Substitutions in a nanobody against a Phaeodactylibacter sorting domain protein

A tyrosine on a beta strand, offering a broad aromatic ring two positions along from a glutamate, was the most distinctive residue of this site. It belonged to the target, a secretion system C-terminal sorting domain-containing protein from Phaeodactylibacter. Every structure and binding outcome described here was computed, not measured.

Target sequence: MKTLLLFVTILGLAATANPYASNHLQSEETLGGSITVENVVVLLTTTNDPSENILTIEVYDGAMVVMSFTGCGASVCRNNISLLANGTYSVVVTTDAGSFSGGITK

Starting binder, a 118-residue nanobody (VHH): EVQLVESGGGLVQPGGSLRLSCAASGFTISRYMMSWVRQAPGKGLEWIGRIGAIDIAIYNPSLKSLVTISRDNSKNTLYLQMNSLRAEDTATYYCARSNGGFFSFDYWGQGTTVTVSS

Backbone model:
């Protein structure tokens, strides 16, 4: 598969009529948040809007999920990642208003 | 090797319903963020929605009342249920595996064609 070609084409679709470029629609519902590692073993996730509640958190090594959490239901979540191997990961946070993502290094 | 094979396309009348399938091999579908994307004749690609490792799907807002994404992990298969189909839903439908971002895909199927015509 040619990832670069597909990515550019999908973004091109979103110019006026396709809101999945499109993070704009999800961003308009969410004000985003932060994703950090505290004390080596704690994944700290927060929403910028304190009324926006975190529903799920998924930790990806490349394309594959390696850890996930549910049950927070709040603007600030702390989750134990002590079993996560050292490395660089992508984190996807889904909230009651949208989703945001970021990279971490453990 | 990773493969994605879409099926279930065909001719359907306006107002009808159709369920598309995406059979995955070479990887475990429940460990990946998966998307459905479509391309109407002569148009660019349009993202339909995605489902993460947790069974929560996020949809293109213009389509979310018409579509449902699900998967059956025991069959390693992703599904797209489409209802109240219109002529504008005529397209080739693809499933795609996310490459760690929302709209970055490393593998695509060959697509299955849906034609909505009276």
């Amino acid at each position: 598969m040619k990832t670069l070609l597909l990515f550019v084409t999908i973004l091109g679709l979103a110019a006026t009529a396709n809101p999945y470029a499109s993070n704009h629609l999800q961003s308009e519902e969410t004000l985003g948040g932060s994703i950090t590692v505290e004390n080596v073993v704690v994944l700290l996730t927060t929403t910028n809007d304190p009324s926006e509640n975190i529903l799920t958190i998924e930790v990806y090594d490349g394309a594959m999920v390696v850890m996930s959490f549910t049950g927070c239901g709040a603007s600030v979540c702390r989750n134990n990642i002590s079993l996560l191997a050292n490395g660089t990961y992508s984190v996807v946070v889904t909230t009651d208003a949208g989703s945001f993502s970021g990279g971490i290094t453990k | 090797e990773v493969q994605l094979v879409e099926s279930g396309g065909g001719l359907v009348q306006p107002g009808g319903s159709l369920r598309l399938s995406c059979a995955a091999s070479g990887f475990t579908i429940s460990r990946y963020m998966m998307s459905w994307v479509r391309q109407a004749p002569g148009k660019g690609l349009e993202w339909i929605g995605r489902i993460g490792a947790i069974d929560i799907a996020i949809y293109n807002p213009s389509l979310k009342s018409l579509v449902t994404i699900s998967r059956d992990n025991s069959k390693n298969t992703l599904y797209l249920q489409m209802n109240s189909l219109r002529a504008e839903d005529t397209a080739t439908y693809y499933c795609a595996r996310s490459n760690g971002g929302f709209f970055s895909f490393d593998y695509w199927g060959q697509g299955t064609t849906v034609t909505v015509s009276s």

Numbering ran sequentially along each chain, with no antibody scheme, making that tyrosine target Y60. Residues below are the binder's unless assigned to the target. At each step a script made substitutions in the current lead, the best design up to that point.

Step 1 made G52A in CDR2 with S104I and Y107L in CDR3, and their predicted effect was to weaken binding. All three introduced aliphatic side chains, but neither this variant nor the starting design could be placed reliably on the target, so no contacts explained the loss.

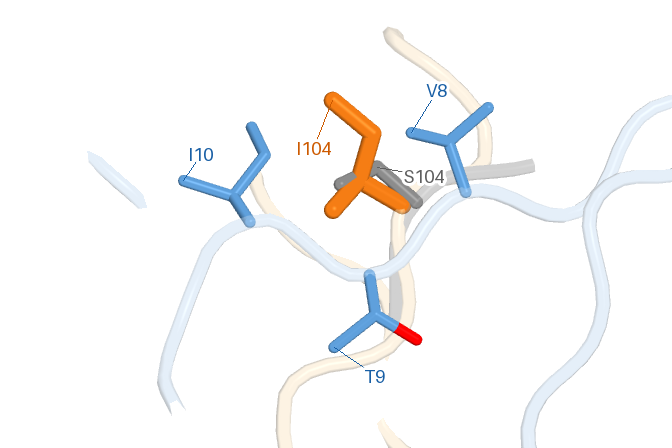
S104I near target V8, T9 and I10, with the old binder overlaid on the new pose (in close-ups, old side chains are gray, new ones orange and target residues blue). The close-ups each come from a single predicted structure, whose polar contacts are dashed; the description keeps to bonds found in a majority of the models.

With M33V in CDR1 and S98W and N99F in CDR3, step 2 likely ranked below the starting design as a binder. Large aromatics can bury plenty of surface, but adding them here produced no trustworthy binding geometry.

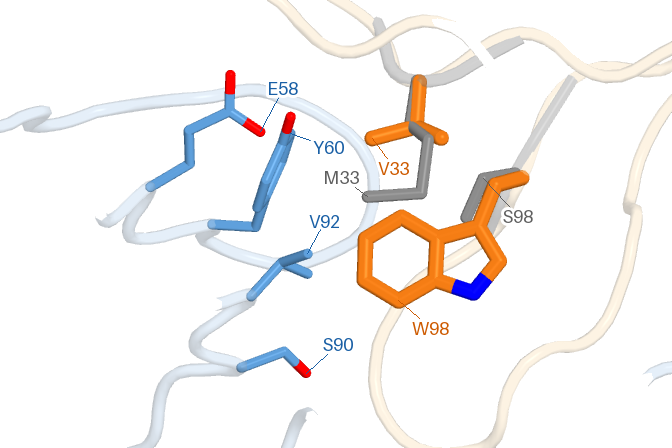
S98W and M33V near target E58, Y60, S90 and V92, with the old binder overlaid on the new pose.

In step 3, R31F and M33F in CDR1 with G52F in CDR2 were harmful to predicted binding. The loops became more hydrophobic, yet their position on the target stayed uncertain.

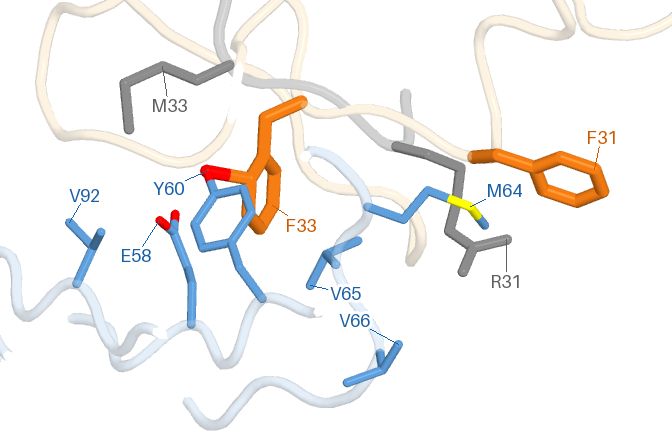
R31F and M33F near target E58, Y60, M64, V65 and V92.

The step 4 sequence, containing Y32F in CDR1 and I56Y and I58Y in CDR2, was predicted to bind more loosely. Without a dependable complex, the loss could not be traced to the missing hydroxyl or either new ring.

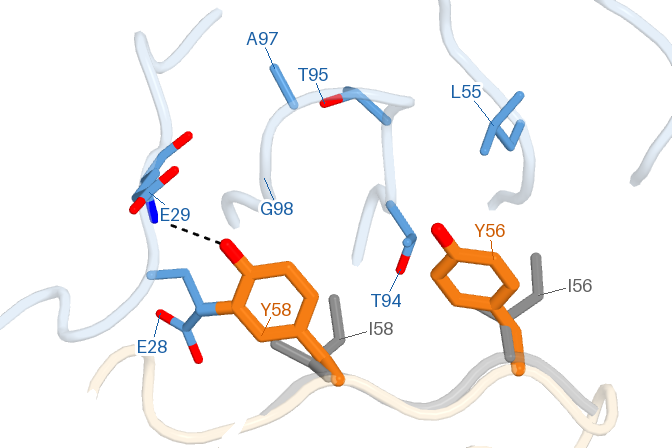
I58Y and I56Y near target E28, L55, T94 and G98, with the old binder overlaid on the new pose.

Step 5 put R31W in CDR1, R50L in CDR2 and D106Y in CDR3, which weakened modelled binding. Exchanging charges for greasier side chains again left the docking unresolved.

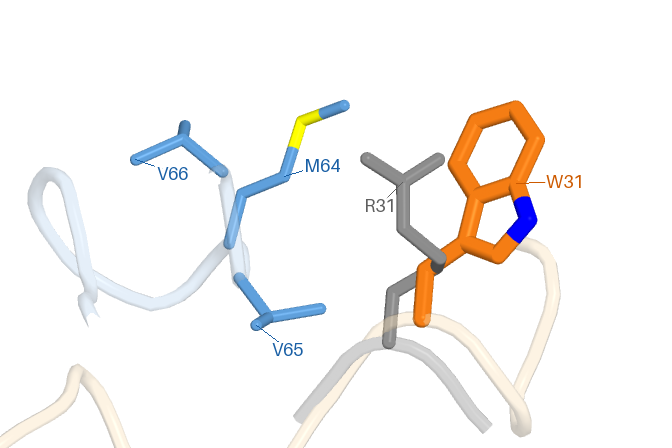
R31W near target M64, V65 and V66.

With R31Y in CDR1 and D106G and Y107P in CDR3, step 6 likely ranked about level with the starting design. It too lacked a credible placement, and the starting design remained the current lead.

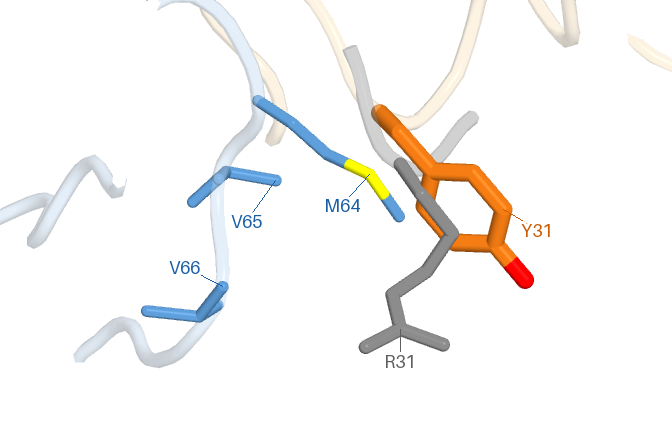
R31Y near target M64, V65 and V66.

In step 7, N99Y and G100P in CDR3 were beneficial for predicted binding. The nanobody now took up a defined position, with Y99 against target A63 and P100 against target Y60 and S90. Proline restricts a backbone that glycine leaves flexible, and its ring sits well against aromatics, so it may have both organized the loop and suited the target tyrosine. The two substitutions were not tested apart, and both entered the current lead.

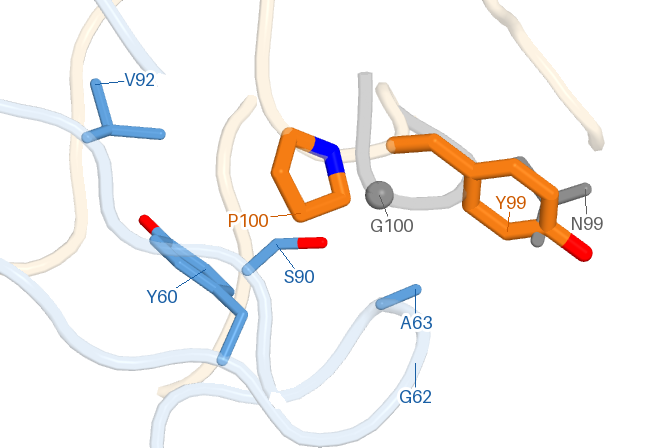
G100P and N99Y near target Y60, G62, A63 and S90, with the old binder overlaid on the new pose.

The step 8 sequence, containing A53V and I54L in CDR2 and G101P in CDR3, was predicted to bind far more tightly. A53 had packed only against target V65, whereas V53 also reached target E58 and Y60. L54 kept target T56, S68 and T70 but stopped packing against target E58, to which the backbone at both positions still hydrogen bonded. G101 had grazed target V92 and S101; P101 lay against target S90 and G102 and made a backbone hydrogen bond to target S101.

The binder also shifted, bringing framework W47 onto target Q26, I56 onto target T94 and F103 onto target V92. R50 lost its hydrogen bond to target T94, and F103 left target L25 and S27. Fuller packing and a stiffer CDR3 plausibly both helped. All three substitutions were carried forward.

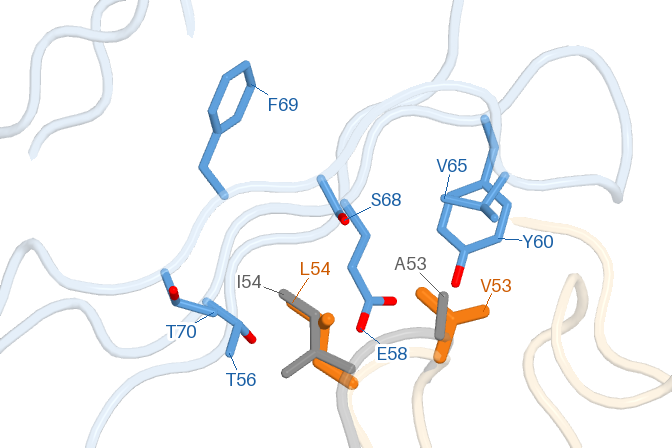
I54L and A53V near target T56, E58, Y60, V65 and S68.

Step 9 made R50L in CDR2 and P100S in CDR3, and their predicted effect was to weaken binding greatly. R50 had hydrogen bonded to target S99 and the backbone of target Q26, while P100 had rested on target Y60 and S90. The variant no longer docked convincingly. Leucine's side chain cannot make those bonds and serine lacks proline's ring, so either could have been responsible.

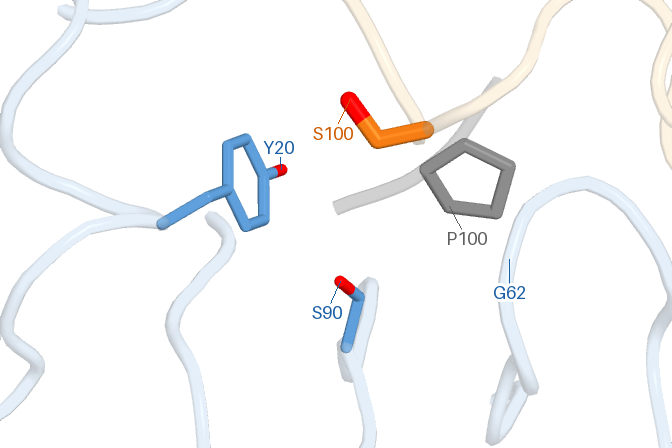
P100S near target Y20, G62 and S90, with the old binder overlaid on the new pose.

With S98G and F102I in CDR3, step 10 likely ranked far below the current lead. Position 98 still only brushed target A63, but I102 met target S99 and F100, where F102 had met target N23. The binder moved, losing the packing of R31 on target V65, M33 on target V92 and V53 on target Y60. Those losses may have outweighed the new contacts.

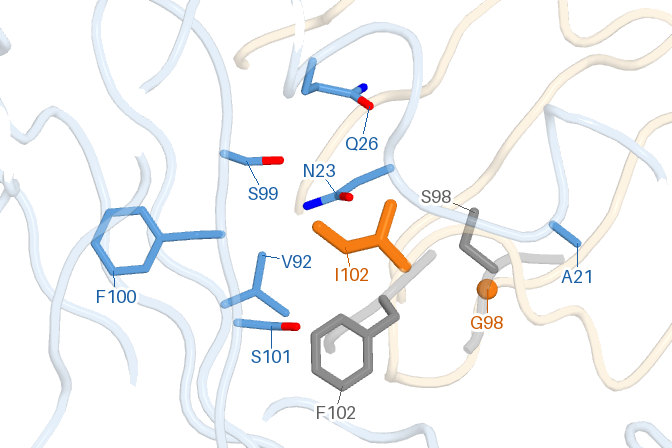
F102I and S98G near target N23, V92, S99 and F100.

In step 11, Y32K in CDR1, Y59F in CDR2 and F105L in CDR3 were very harmful to predicted binding. Y32 had lain against target A63 and M64, the Y59 backbone had bonded to target E28, and F105 had skimmed target L6 and Q26. No reliable complex remained. Putting a charge against alanine and methionine was a plausible cause, though it was not isolated.

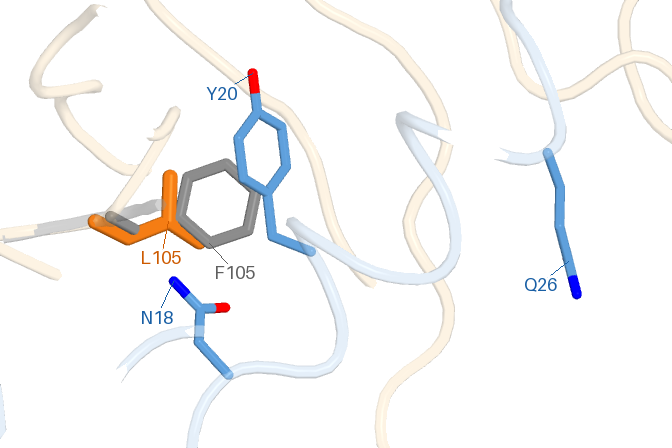
F105L near target N18, Y20 and Q26.

The step 12 sequence, containing I56Y in CDR2 and P100G and F102P in CDR3, was predicted to bind far more loosely. Y56 retained target L55, T56 and T94. G100 exchanged proline's packing on target Y60 and S90 for a backbone-to-backbone hydrogen bond with target G62, and P102 gave up target N23 for a faint touch on target S101. As the binder shifted, P101 lost its hydrogen bond to target S101. The damage therefore appeared to lie in CDR3.

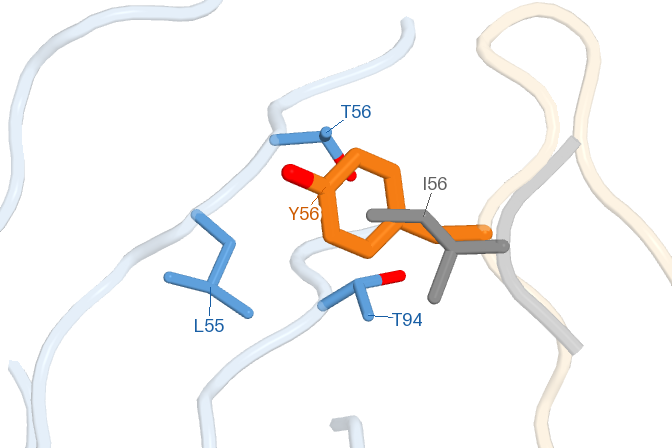
I56Y near target L55, T56 and T94.

Step 13 combined V53A in CDR2 with F103L and S104A in CDR3, which sharply weakened modelled binding. A53 kept its backbone bond but no longer packed against target E58 and Y60. F103 had contacted target Q26, V92 and S101, whereas L103 met target N18, and A104 lost serine's marginal contact with target T3 to L5. W47 and I56 also lost packing in the altered pose. The smaller side chains probably left the interface underfilled.

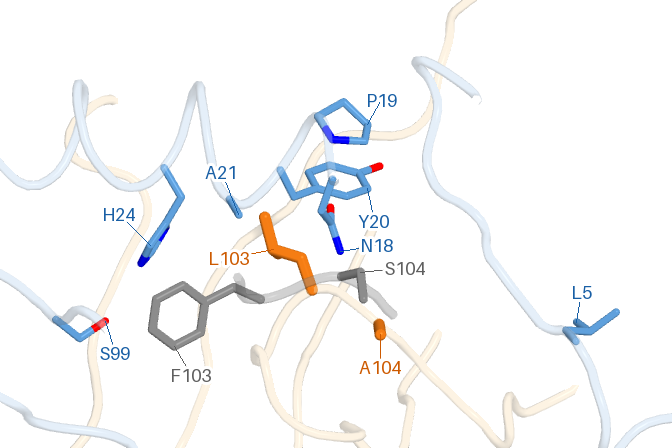
F103L and S104A near target L5, N18, Y20 and H24.

With Y99M and Y107L in CDR3, step 14 likely ranked below the current lead. Local contacts did not explain it: M99 sat on target G62 and A63 as tyrosine had, and position 107 had no consistent partner before or after. The effect may have been indirect, since a shift took W47 and F103 off target Q26 and P100 off target S90.

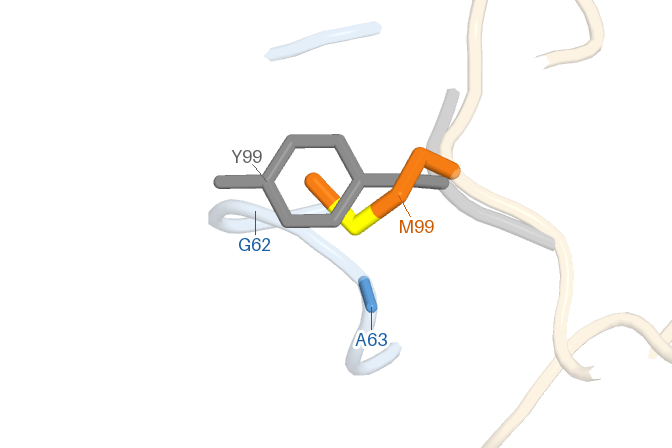
Y99M near target G62 and A63, with the old binder overlaid on the new pose.

In step 15, R31K in CDR1, I58S in CDR2 and F102D in CDR3 were beneficial for predicted binding. K31 kept the packing on target M64 and V65 and the backbone pairing with the latter, losing arginine's additional hydrogen bond. S58 replaced isoleucine's packing on target E28, T94 and G98 with a hydrogen bond to target S99. D102 left target N23 and found no stable partner.

The binder resettled with framework P61 against target S27, while I56 left target L55 and F103 left target V92. A small hydroxyl side chain may have suited the polar surroundings of position 58, but the gain belonged to the whole set, which became the current lead.

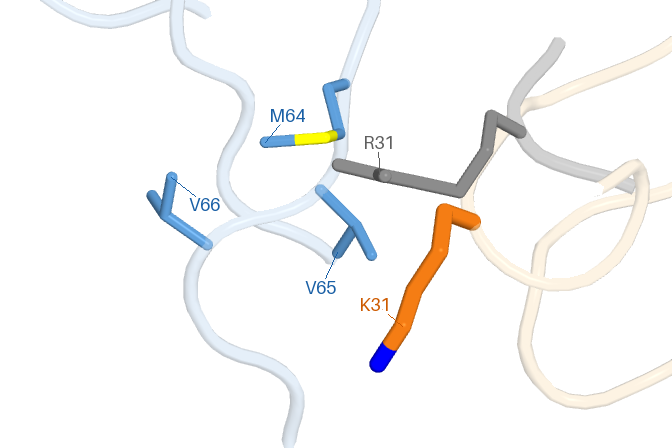
R31K near target M64, V65 and V66.

The step 16 sequence, containing Y32L in CDR1, V53I in CDR2 and Y99N in CDR3, was predicted to bind far more loosely. L32 still met target A63 and M64, but I53, although larger than valine, lost target Y60. N99 only grazed target A63, where tyrosine had covered target G62 and A63. The shifted pose offered a salt bridge from R50 to target E28 and more F103 packing, apparently too little to compensate.

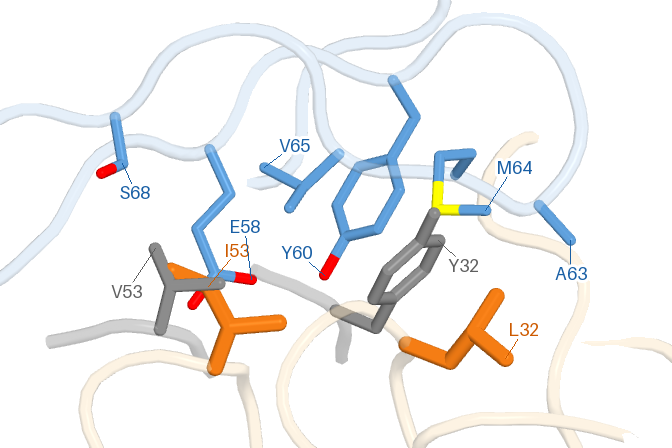
V53I and Y32L near target E58, Y60, A63, M64 and V65.

Step 17 made L54V and S58I in CDR2 with P101G in CDR3, and their predicted effect was to weaken binding greatly. V54 packed against target E58 in place of target S68. I58 lay on target T94 and G98 without serine's bond to target S99. G101 kept its backbone bond but lost proline's packing on target S90, S101 and G102, and P61 left target S27 and E28. Preserving the backbone bonds at 54 and 101 seemed insufficient.

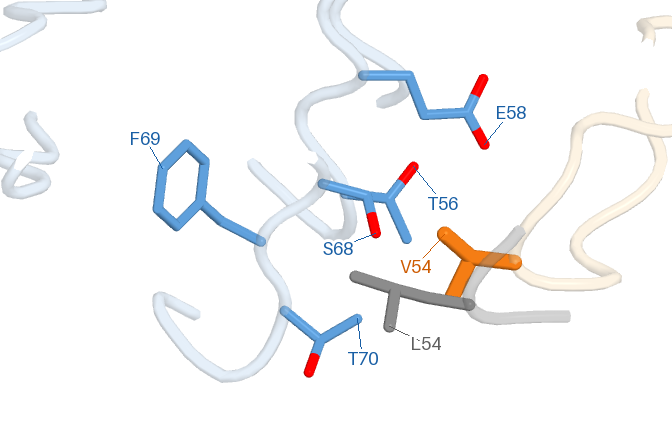
L54V near target T56, E58, S68 and T70.

With V53A and S58I in CDR2 and Y99N in CDR3, step 18 likely ranked far below the current lead. All three restored starting residues. A53 made backbone bonds to target E58 and Y60 but packed on neither, I58 lost the bond to target S99, and N99 scarcely reached target G62 and A63. The binder shifted and P101 lost some packing too, suggesting a generally looser fit.

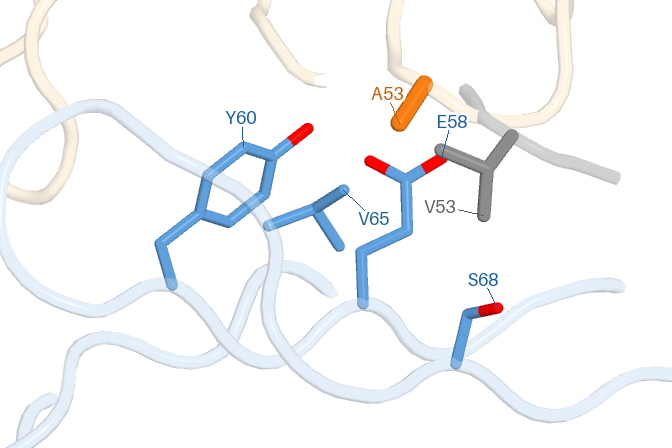
V53A near target E58, Y60, V65 and S68.

In step 19, M33L in CDR1, I56Y in CDR2 and S98D in CDR3 were beneficial for predicted binding. L33 held target Y60 and V92 as methionine had, and D98, like serine, only brushed target A63. Y56 kept target T56 and T94 and added target L55, while S58 gained packing on target G98. The ring's reach may have helped, but I56Y had also appeared in the losing steps 4 and 12, so it could not take the credit alone. All three were kept.

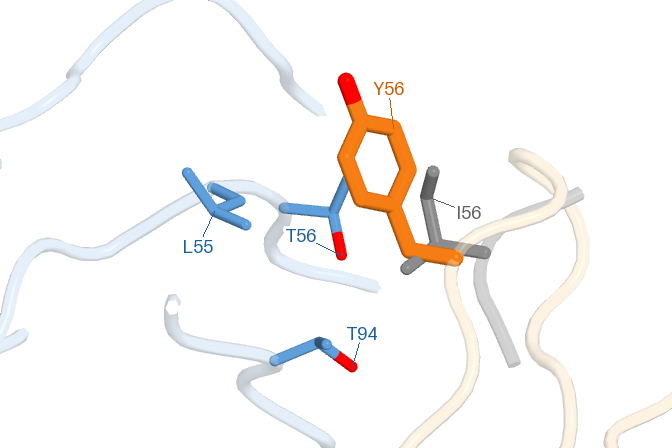
I56Y near target L55, T56 and T94.

That design was the best overall, with a confidently modelled interface and predicted binding far better than the start's. It carried R31K, M33L, A53V, I54L, I56Y, I58S, S98D, N99Y, G100P, G101P and F102D.

Final sequence: EVQLVESGGGLVQPGGSLRLSCAASGFTISKYLMSWVRQAPGKGLEWIGRIGVLDYASYNPSLKSLVTISRDNSKNTLYLQMNSLRAEDTATYYCARDYPPDFSFDYWGQGTTVTVSS

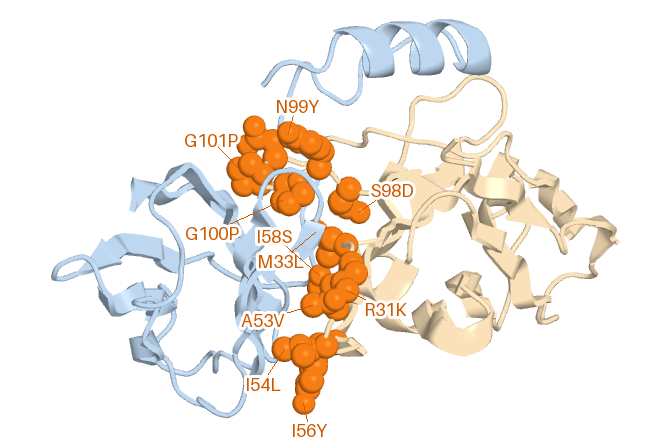
The whole final complex, with the target pale blue, the binder pale orange and side chains that differ from the start as orange spheres.

Substitutions always came in groups, so preferences at single positions remained inferences. The predictions chiefly favored compact nonpolar side chains around target Y60: valine at binder position 53, leucine or methionine at 33, and proline at 100, followed by another proline at 101 against target S90, S101 and G102. They also favored tyrosines at 32 and 99 over target G62 to M64, leucine at 54 on target T56 and S68, and tyrosine or isoleucine at 56 by target T94.

On the polar side, the favored designs had R50 and S58 hydrogen bonding to target S99, along with backbone bonds from 31 to target V65, from 53 and 54 to target E58, and from the CDR3 prolines to target S90 and S101. Framework W47 and P61 supported the target's Q26 to E29 loop, and F105 met target L6, while position 102 needed no steady contact.

The predictions disfavored combinations that removed either CDR3 proline, shrank or enlarged V53, replaced Y32, R50 or Y99, or returned isoleucine to 58. Simply loading the loops with large hydrophobic residues did not help either; the favored binder combined close packing with a constrained CDR3 and well-placed hydrogen bonds.